Side-chain choices in a minibinder for an Allokutzneria protein

The target is a DUF6355 family natural product biosynthesis protein from Allokutzneria, or possibly one domain of it: MRSSLKAAVTIATAVAAGAILTTTASAAPQSLSADLPYPCGHHTNNGSAYYGHCGPTDIRIRADYVSGGYTHYCVRANSNSFVGPTSVIRWSQYVDTNVSPQCHWLNPLR

The starting binder has 82 residues: QEEYIDFDEEDYKEMNKLVKNPKKTKKDLKAIAKLVIKQAKKNPGLAKFAKGAREVLKSPDFKKDKSHRKFLIQLLQQMLQA

Here is the predicted structure of the unmutated complex.
Amino acid sequence: MRSSLKAAVTIATAVAAGAILTTTASAAPQSLSADLPYPCGHHTNNGSAYYGHCGPTDIRIRADYVSGGYTHYCVRANSNSFVGPTSVIRWSQYVDTNVSPQCHWLNPLR
Amino acid sequence: QEEYIDFDEEDYKEMNKLVKNPKKTKKDLKAIAKLVIKQAKKNPGLAKFAKGAREVLKSPDFKKDKSHRKFLIQLLQQMLQA
Repeated sequence: MRSSLKAAVTIATAVAAGAILTTTASAAPQSLSADLPYPCGHHTNNGSAYYGHCGPTDIRIRADYVSGGYTHYCVRANSNSFVGPTSVIRWSQYVDTNVSPQCHWLNPLR
Repeated sequence: QEEYIDFDEEDYKEMNKLVKNPKKTKKDLKAIAKLVIKQAKKNPGLAKFAKGAREVLKSPDFKKDKSHRKFLIQLLQQMLQA
């Protein structure tokens, strides 16, 4: 008898559809008060550059100067950090998780 | 910190005043950037903050944009925390 196989197939198809619906249902309460208030990654607004960190761990980012060169910052999990004016900061990007536990958001210990 | 950072008392008071009450300061942005550069020269462990301040001074119209002041104040804050 293939009762366990039928249950596995049912779980795979119905659970996948249910998981998709559950995922959308889980997002519903967030849409009223906790829509992601910032784009993930480097973004700009009115002459200011930000790094939106949408992941669960503190990270090191690189911020590139318009004139060349760069620096590293520590950015808190689930945060939107001002990196600098767009006249000074051309770009910023993820580097790694090699940060101190203190994670000063613009001055990582190395 | 293994590198000892020693601000003279007057500079330390000025840096803290700017960081604590950024909305109340009317200090010229050029002067704030020069303060960052001055401290970076006096304290080798702070040298990395000088580049950001120099970039502000190179920026055209830096005085018209609140983001440059915010950036310089954050540099000062980081220097005080180093």

The site spans target strands bearing Tyr65, Thr71 and Phe82 through Pro85, and loops bearing Ser87, Val88 and His104 through Asn107. The binder meets it mainly with helices 3 and 4. All structures and outcomes here come from prediction, and no affinity has been measured. Each round adds mutations to the best binder so far, called the reference.

Q: How is G52W+E55V+S59H predicted to fare against the reference?

A: Far worse, with no reliable pose. In helix 3, binder Gly52 grazes target Tyr65, so tryptophan may not fit. Valine forfeits the hydrogen bond from binder Glu55 to target Ser67, and histidine replaces a loop serine bonded to target Ser87. Any of these could be responsible.

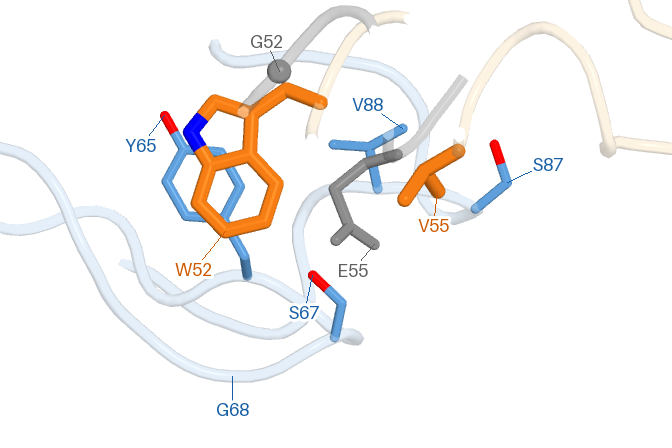
E55V and G52W near target Tyr65, Ser67 and Val88, with old side chains gray, new ones orange and target residues blue. In every panel, a dashed line is a polar contact in that particular model; only those that persist from model to model count as bonds in the text.

Q: Does E55R+Q74N affect predicted binding?

A: It seems to: binding weakens sharply, and the model cannot place the binder with confidence. Arginine reverses the charge beside target Tyr65 and Val88. Asparagine shortens binder Gln74, which lies against target Phe82 and Trp105 from helix 4.

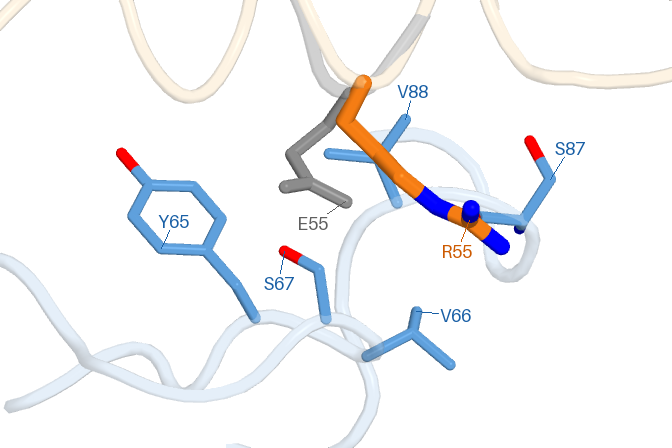
E55R near target Tyr65, Ser67 and Val88.

Q: Where does H68F+Q81Y rank in predicted binding?

A: Far below the reference, without a dependable pose. In helix 4, binder His68 rests on target Pro85 and hydrogen-bonds to target Ser87. Phenylalanine keeps a ring but cannot make that bond. Tyrosine adds bulk where binder Gln81 only brushes target His104.

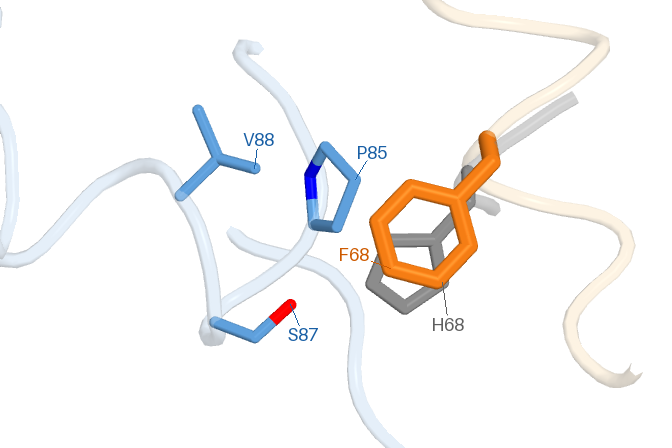
H68F near target Pro85, Ser87 and Val88.

Q: Is E55R+K58E a predicted upgrade?

A: No, a downgrade. Binder Arg55 keeps target Tyr65 and Ser67 and reaches the Gly68 backbone, but leaves Val88. Binder position 58 skims target Ser67 either way. The pose shifts, and binder Gln74 loses target Phe82, so lost packing may outweigh the new contacts.

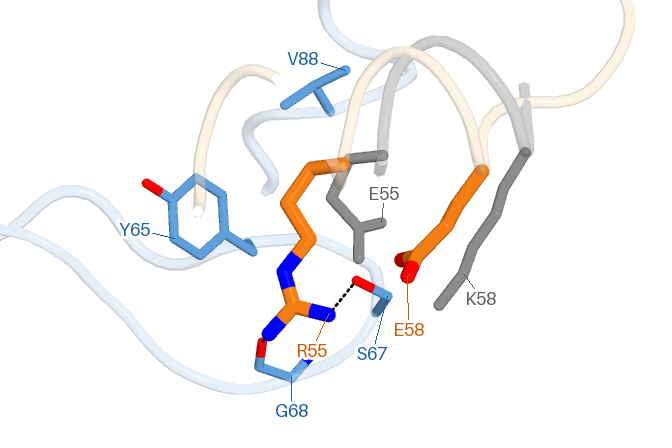
E55R and K58E near target Tyr65, Ser67, Gly68 and Val88.

Q: How does F49K+V56T fare in the predictions?

A: Better, and it becomes the reference. Binder Phe49, in helix 3, has no steady partner. Lysine hydrogen-bonds to target Thr71 and the His72 backbone while lying along Tyr73 and Leu106, using both its amine and its hydrocarbon stem. Binder position 56 stays at the fringe of target Val88. Lysine is the likelier contributor, though it is not tested alone and the pose also moves.

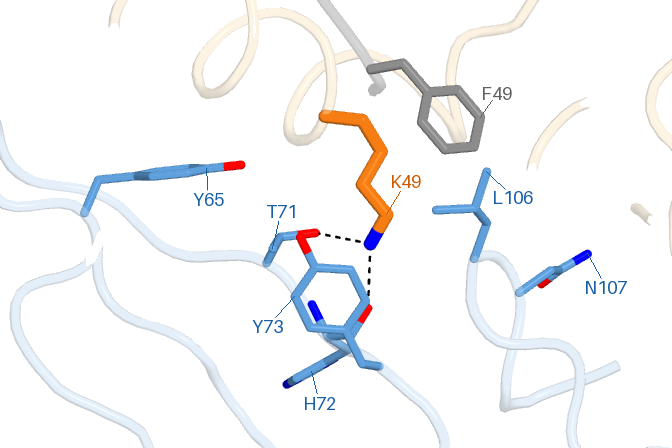
F49K near target Thr71, His72, Tyr73 and Leu106.

Q: Does E2N+K48A+E55I change modelled binding?

A: It seems to: binding improves, and all three mutations carry forward. Binder Glu55 now touches only target Val88, whereas isoleucine covers both Val88 and Tyr65, plausibly a better match for their nonpolar surfaces. Binder Ala48 gives up target Tyr70 but keeps Thr71 and a backbone hydrogen bond to Tyr65. Binder Asn2 loses the glutamate's contact with target Arg110.

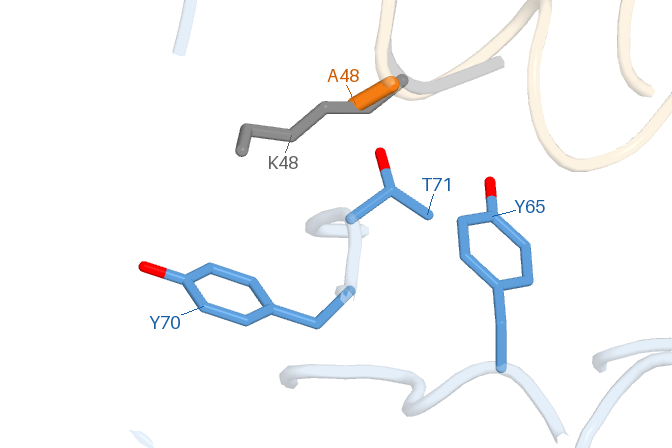
K48A near target Tyr65, Tyr70 and Thr71.

Q: How should E3Q+H68F+Q81N be ranked for predicted binding?

A: Far below the reference. Binder Phe68 touches target Pro85 and Val88 but lacks the bond to Ser87. Binder Gln3 gains target Gln102, while Asn81 lets go of target His104. The pose shifts, pulling binder Ala48 off target Tyr65 and Thr71.

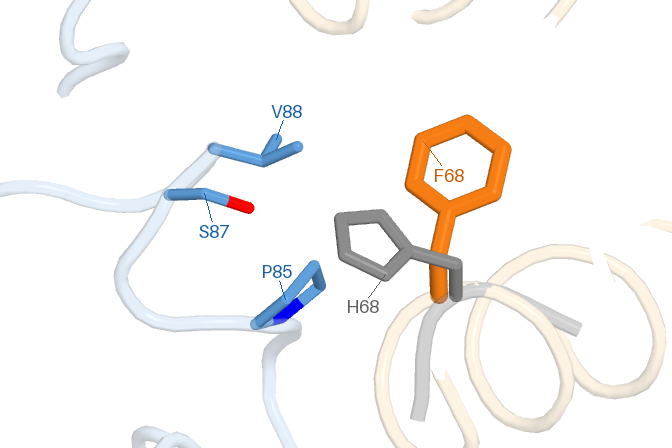
H68F beside target Pro85, Ser87 and Val88.

Q: Is Q1L+F71M+A82L an upgrade in the model?

A: No, a large downgrade. In helix 4, binder Phe71 spreads across target Phe82, Gly84, Pro85 and Val88. Methionine retains only Pro85, in a shifted pose. The terminal leucines hardly meet the target, so losing the broad ring is the likeliest cause.

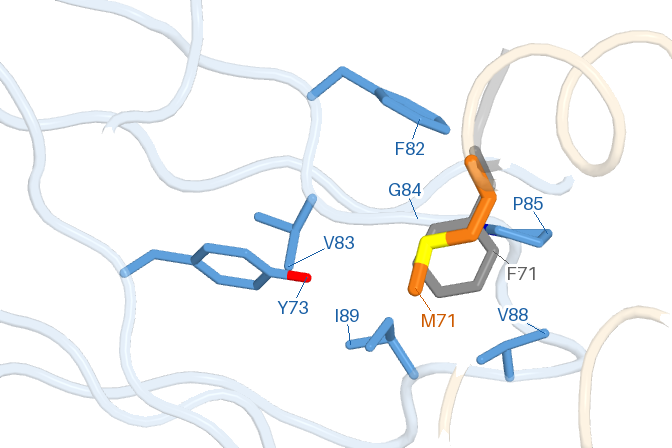
F71M near target Phe82, Gly84, Pro85 and Val88.

Q: How is G52Y+H68Y+F71M expected to fare?

A: Far worse, with no trustworthy pose. Binder Tyr52 may crowd target Tyr65 and Val88, Tyr68 moves the polar group that meets target Ser87, and Met71 again removes the ring. Their effects cannot be separated.

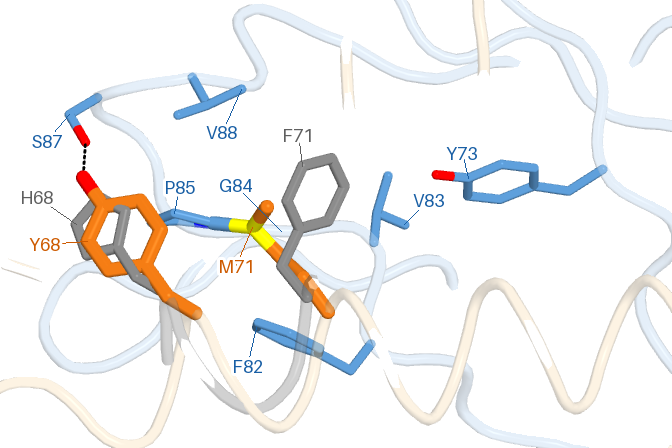
F71M and H68Y near target Phe82, Pro85 and Ser87.

Q: Does A48Q+K49Q+I55K affect computed binding?

A: It seems to: binding weakens greatly, and the pose is uncertain. Binder Gln48 adds bulk beside target Thr71, Gln49 replaces the amine bonded to target Thr71 and His72, and Lys55 brings charge to target Tyr65 and Val88. Helix 3 may be losing several holds at once.

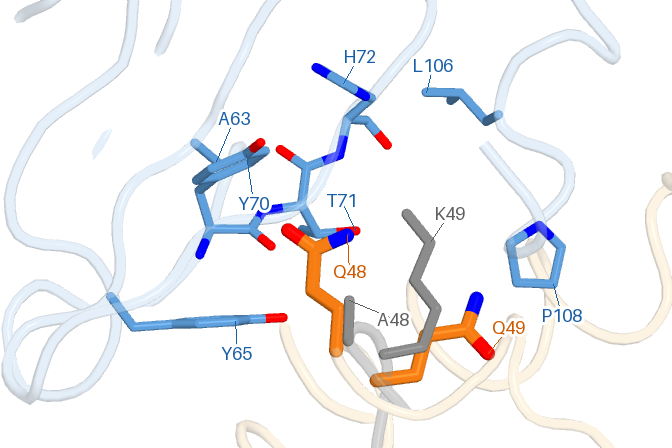
A48Q and K49Q laid onto the reference pose, near target Tyr65, Thr71 and His72.

Q: Where do the predictions rank K63H+Q78N+A82Q?

A: Above the reference, which it replaces. In helix 4, binder Gln78 by now touches target Tyr73. The shorter asparagine instead rests on target His104 and hydrogen-bonds to the Trp105 backbone. Binder Lys49 also gains target Tyr73 and His104. Binder loop positions 63 and 82 have no steady partners before or after, which suggests, without proving, that Asn78 drives the gain.

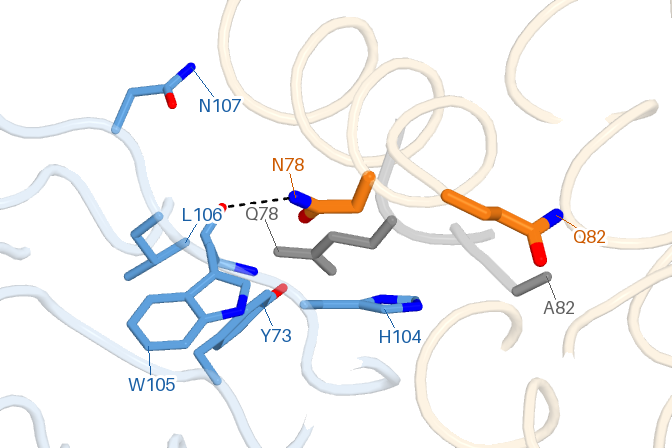
Q78N and A82Q near target Tyr73, His104 and Trp105.

Q: Is I55V+S67A+H68M a predicted upgrade?

A: No, a steep downgrade, and the pose moves. The smaller binder Val55 loses target Tyr65 and only skims Val88. Binder Met68 keeps target Pro85 but loses Ser87. Binder Ala67, in helix 4, trades a hydrogen bond to target Ser48 for packing. Each mutation gives something up.

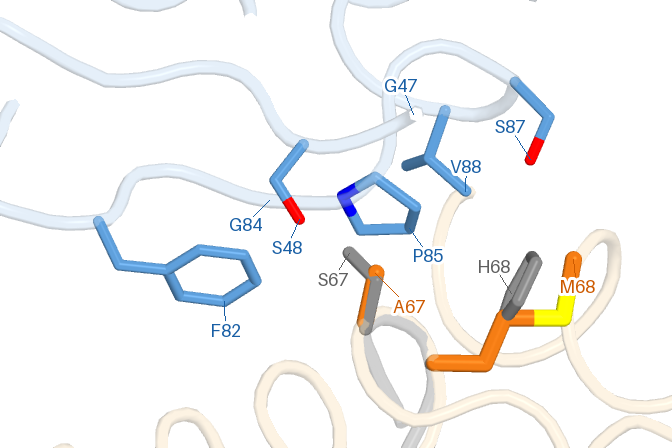
S67A and H68M near target Ser48, Pro85 and Ser87.

Q: How does V19Y+K24Y+S67A fare in the model?

A: About equally, so the reference stays. Neither new tyrosine has a steady target contact. Binder Ala67 drops the bond to target Ser48, keeps Pro85 and adds Phe82. That bond seems dispensable, which points to positions 55 and 68 for the previous round's loss.

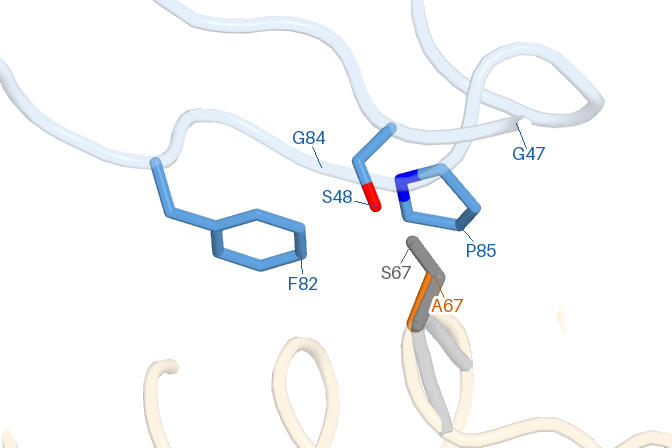
S67A near target Ser48, Phe82 and Pro85.

Q: Does Y4K+H68F+Q74N alter predicted binding?

A: It seems to: binding drops sharply, and no convincing pose emerges. Binder Tyr4, in a loop, lies on target Pro101 and Gln102, and lysine removes its ring. Binder Gln74 now bonds to the target Val83 backbone and touches Leu106, which asparagine may not reach. Binder Phe68 again cannot bond to target Ser87.

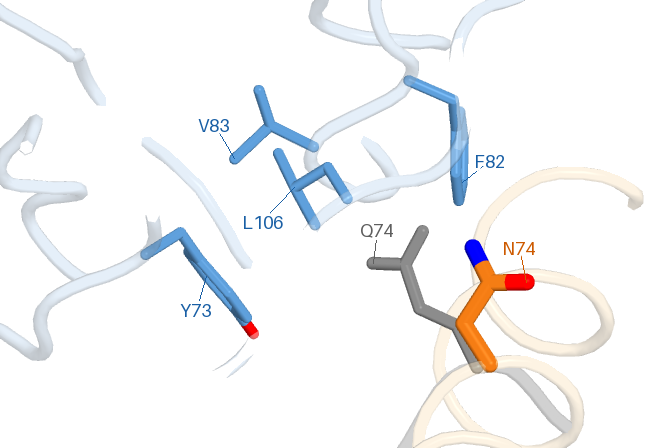
Q74N laid onto the reference pose, near target Phe82, Val83 and Leu106.

Q: How does T56E+K70E+F71E rank in expected binding?

A: Far below the reference, with the pose unresolved. Binder Lys70 and Phe71 both lean on target Phe82, and Thr56 borders target Val88. Glutamates put charge against these nonpolar surfaces, where shedding water is probably costly.

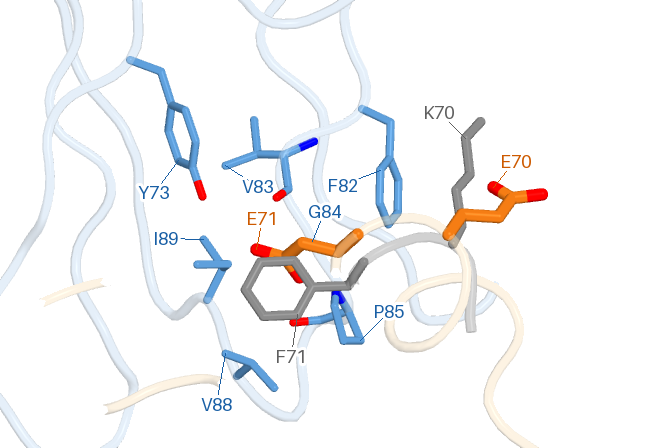
F71E and K70E laid onto the reference pose, near target Phe82, Pro85 and Val88.

Q: Is L46Y+K51F+Q74Y an upgrade in the predictions?

A: No, a large downgrade, lacking a reliable pose. In helix 3, binder Lys51 lies along target Tyr65 and bonds to the Gly68 backbone, which phenylalanine's ring cannot do. Binder Tyr74 replaces the amide bonded to target Val83, and Tyr46 enlarges a residue that just reaches target His104.

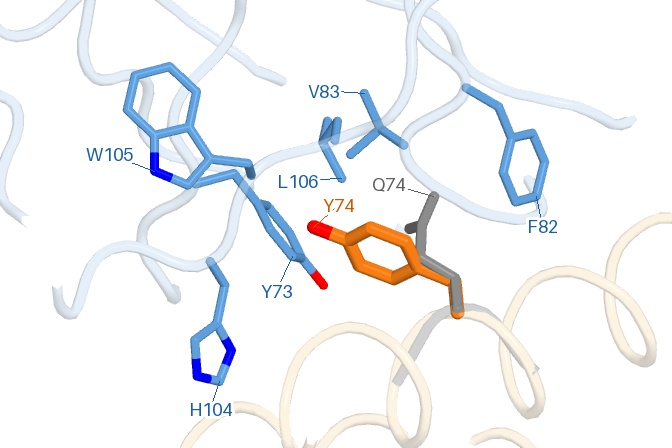
Q74Y laid onto the reference pose, near target Tyr73, Val83 and Leu106.

Q: How is A48T+F71M+Q74I predicted to fare?

A: Far worse. Binder Thr48 gains target Tyr70 and a hydrogen bond to Thr71. However, binder Met71 loses target Phe82 and Gly84 while picking up Ile89, and Ile74 trades target Val83 and Leu106 for Phe82. The helix 4 losses probably dominate.

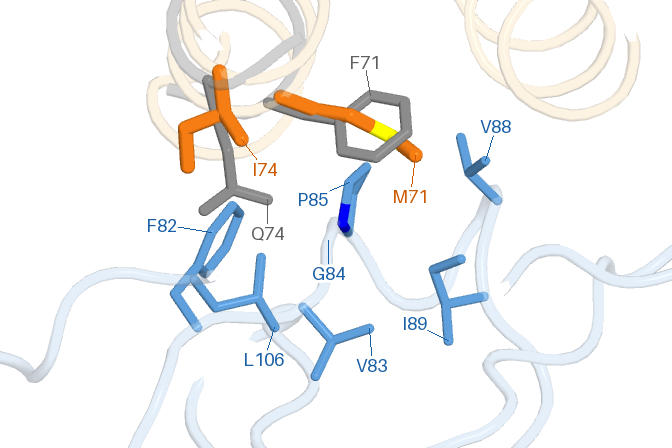
F71M and Q74I near target Phe82, Val83, Pro85 and Leu106.

Q: Does G52K+H68F+Q74E affect modelled binding?

A: It seems to: binding weakens greatly, leaving no credible pose. Binder Lys52 may crowd target Tyr65 and Val88, and Phe68 forfeits the bond to target Ser87. Binder Glu74 keeps glutamine's length but cannot donate a hydrogen bond to the target Val83 backbone.

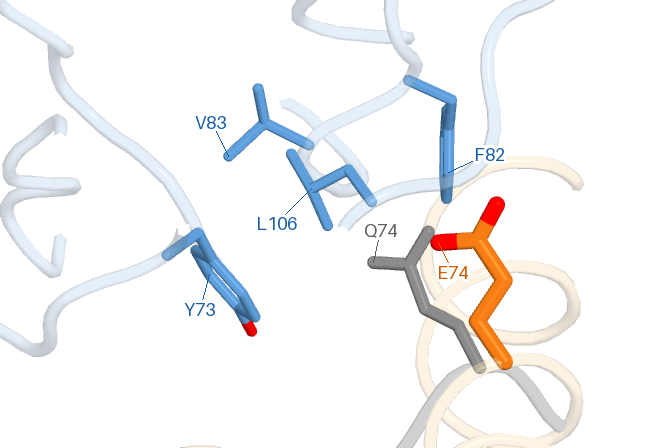
Q74E laid onto the reference pose, near target Phe82, Val83 and Leu106.

The best design overall comes from round 11 and carries E2N+K48A+F49K+E55I+V56T+K63H+Q78N+A82Q. It is predicted to bind far better than the start, with a confidently modelled interface.

Its sequence is: QNEYIDFDEEDYKEMNKLVKNPKKTKKDLKAIAKLVIKQAKKNPGLAAKAKGARITLKSPDFHKDKSHRKFLIQLLQNMLQQ

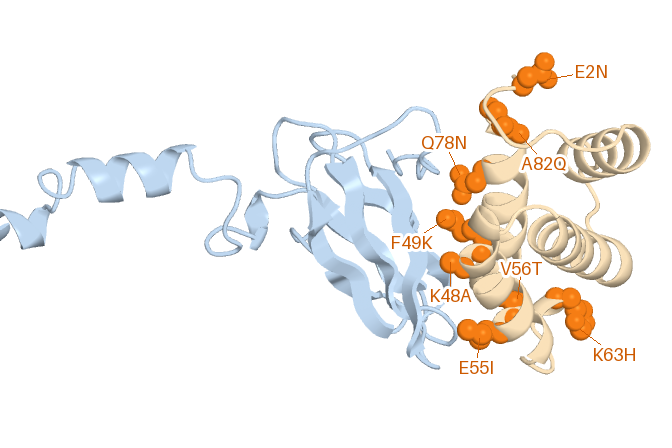
The final complex, with the target pale blue, the binder pale orange and side chains that differ from the start as orange spheres.

Mutations always come in groups here, so preferences at single positions are inferences. On binder helix 3, the predictions favor Lys49 reaching target Thr71, His72, Tyr73 and His104, and Ile55 covering target Tyr65 and Val88. They also favor keeping Lys51 for the target Gly68 backbone, with small Ala48 and Gly52 alongside.

On helix 4, they favor the broad ring of Phe71 over target Phe82, Gly84, Pro85 and Val88, surrounded by polar side chains of suitable reach: His68 for target Ser87, Gln74 for the target Val83 backbone and Asn78 for the target Trp105 backbone. Binder position 67 appears to accept serine or alanine.

The predictions disfavor bulk at binder position 52, and valine or positive charge at 55. Every variant that replaces binder His68, Phe71 or Gln74 is predicted to bind far worse, making these the residues most worth preserving.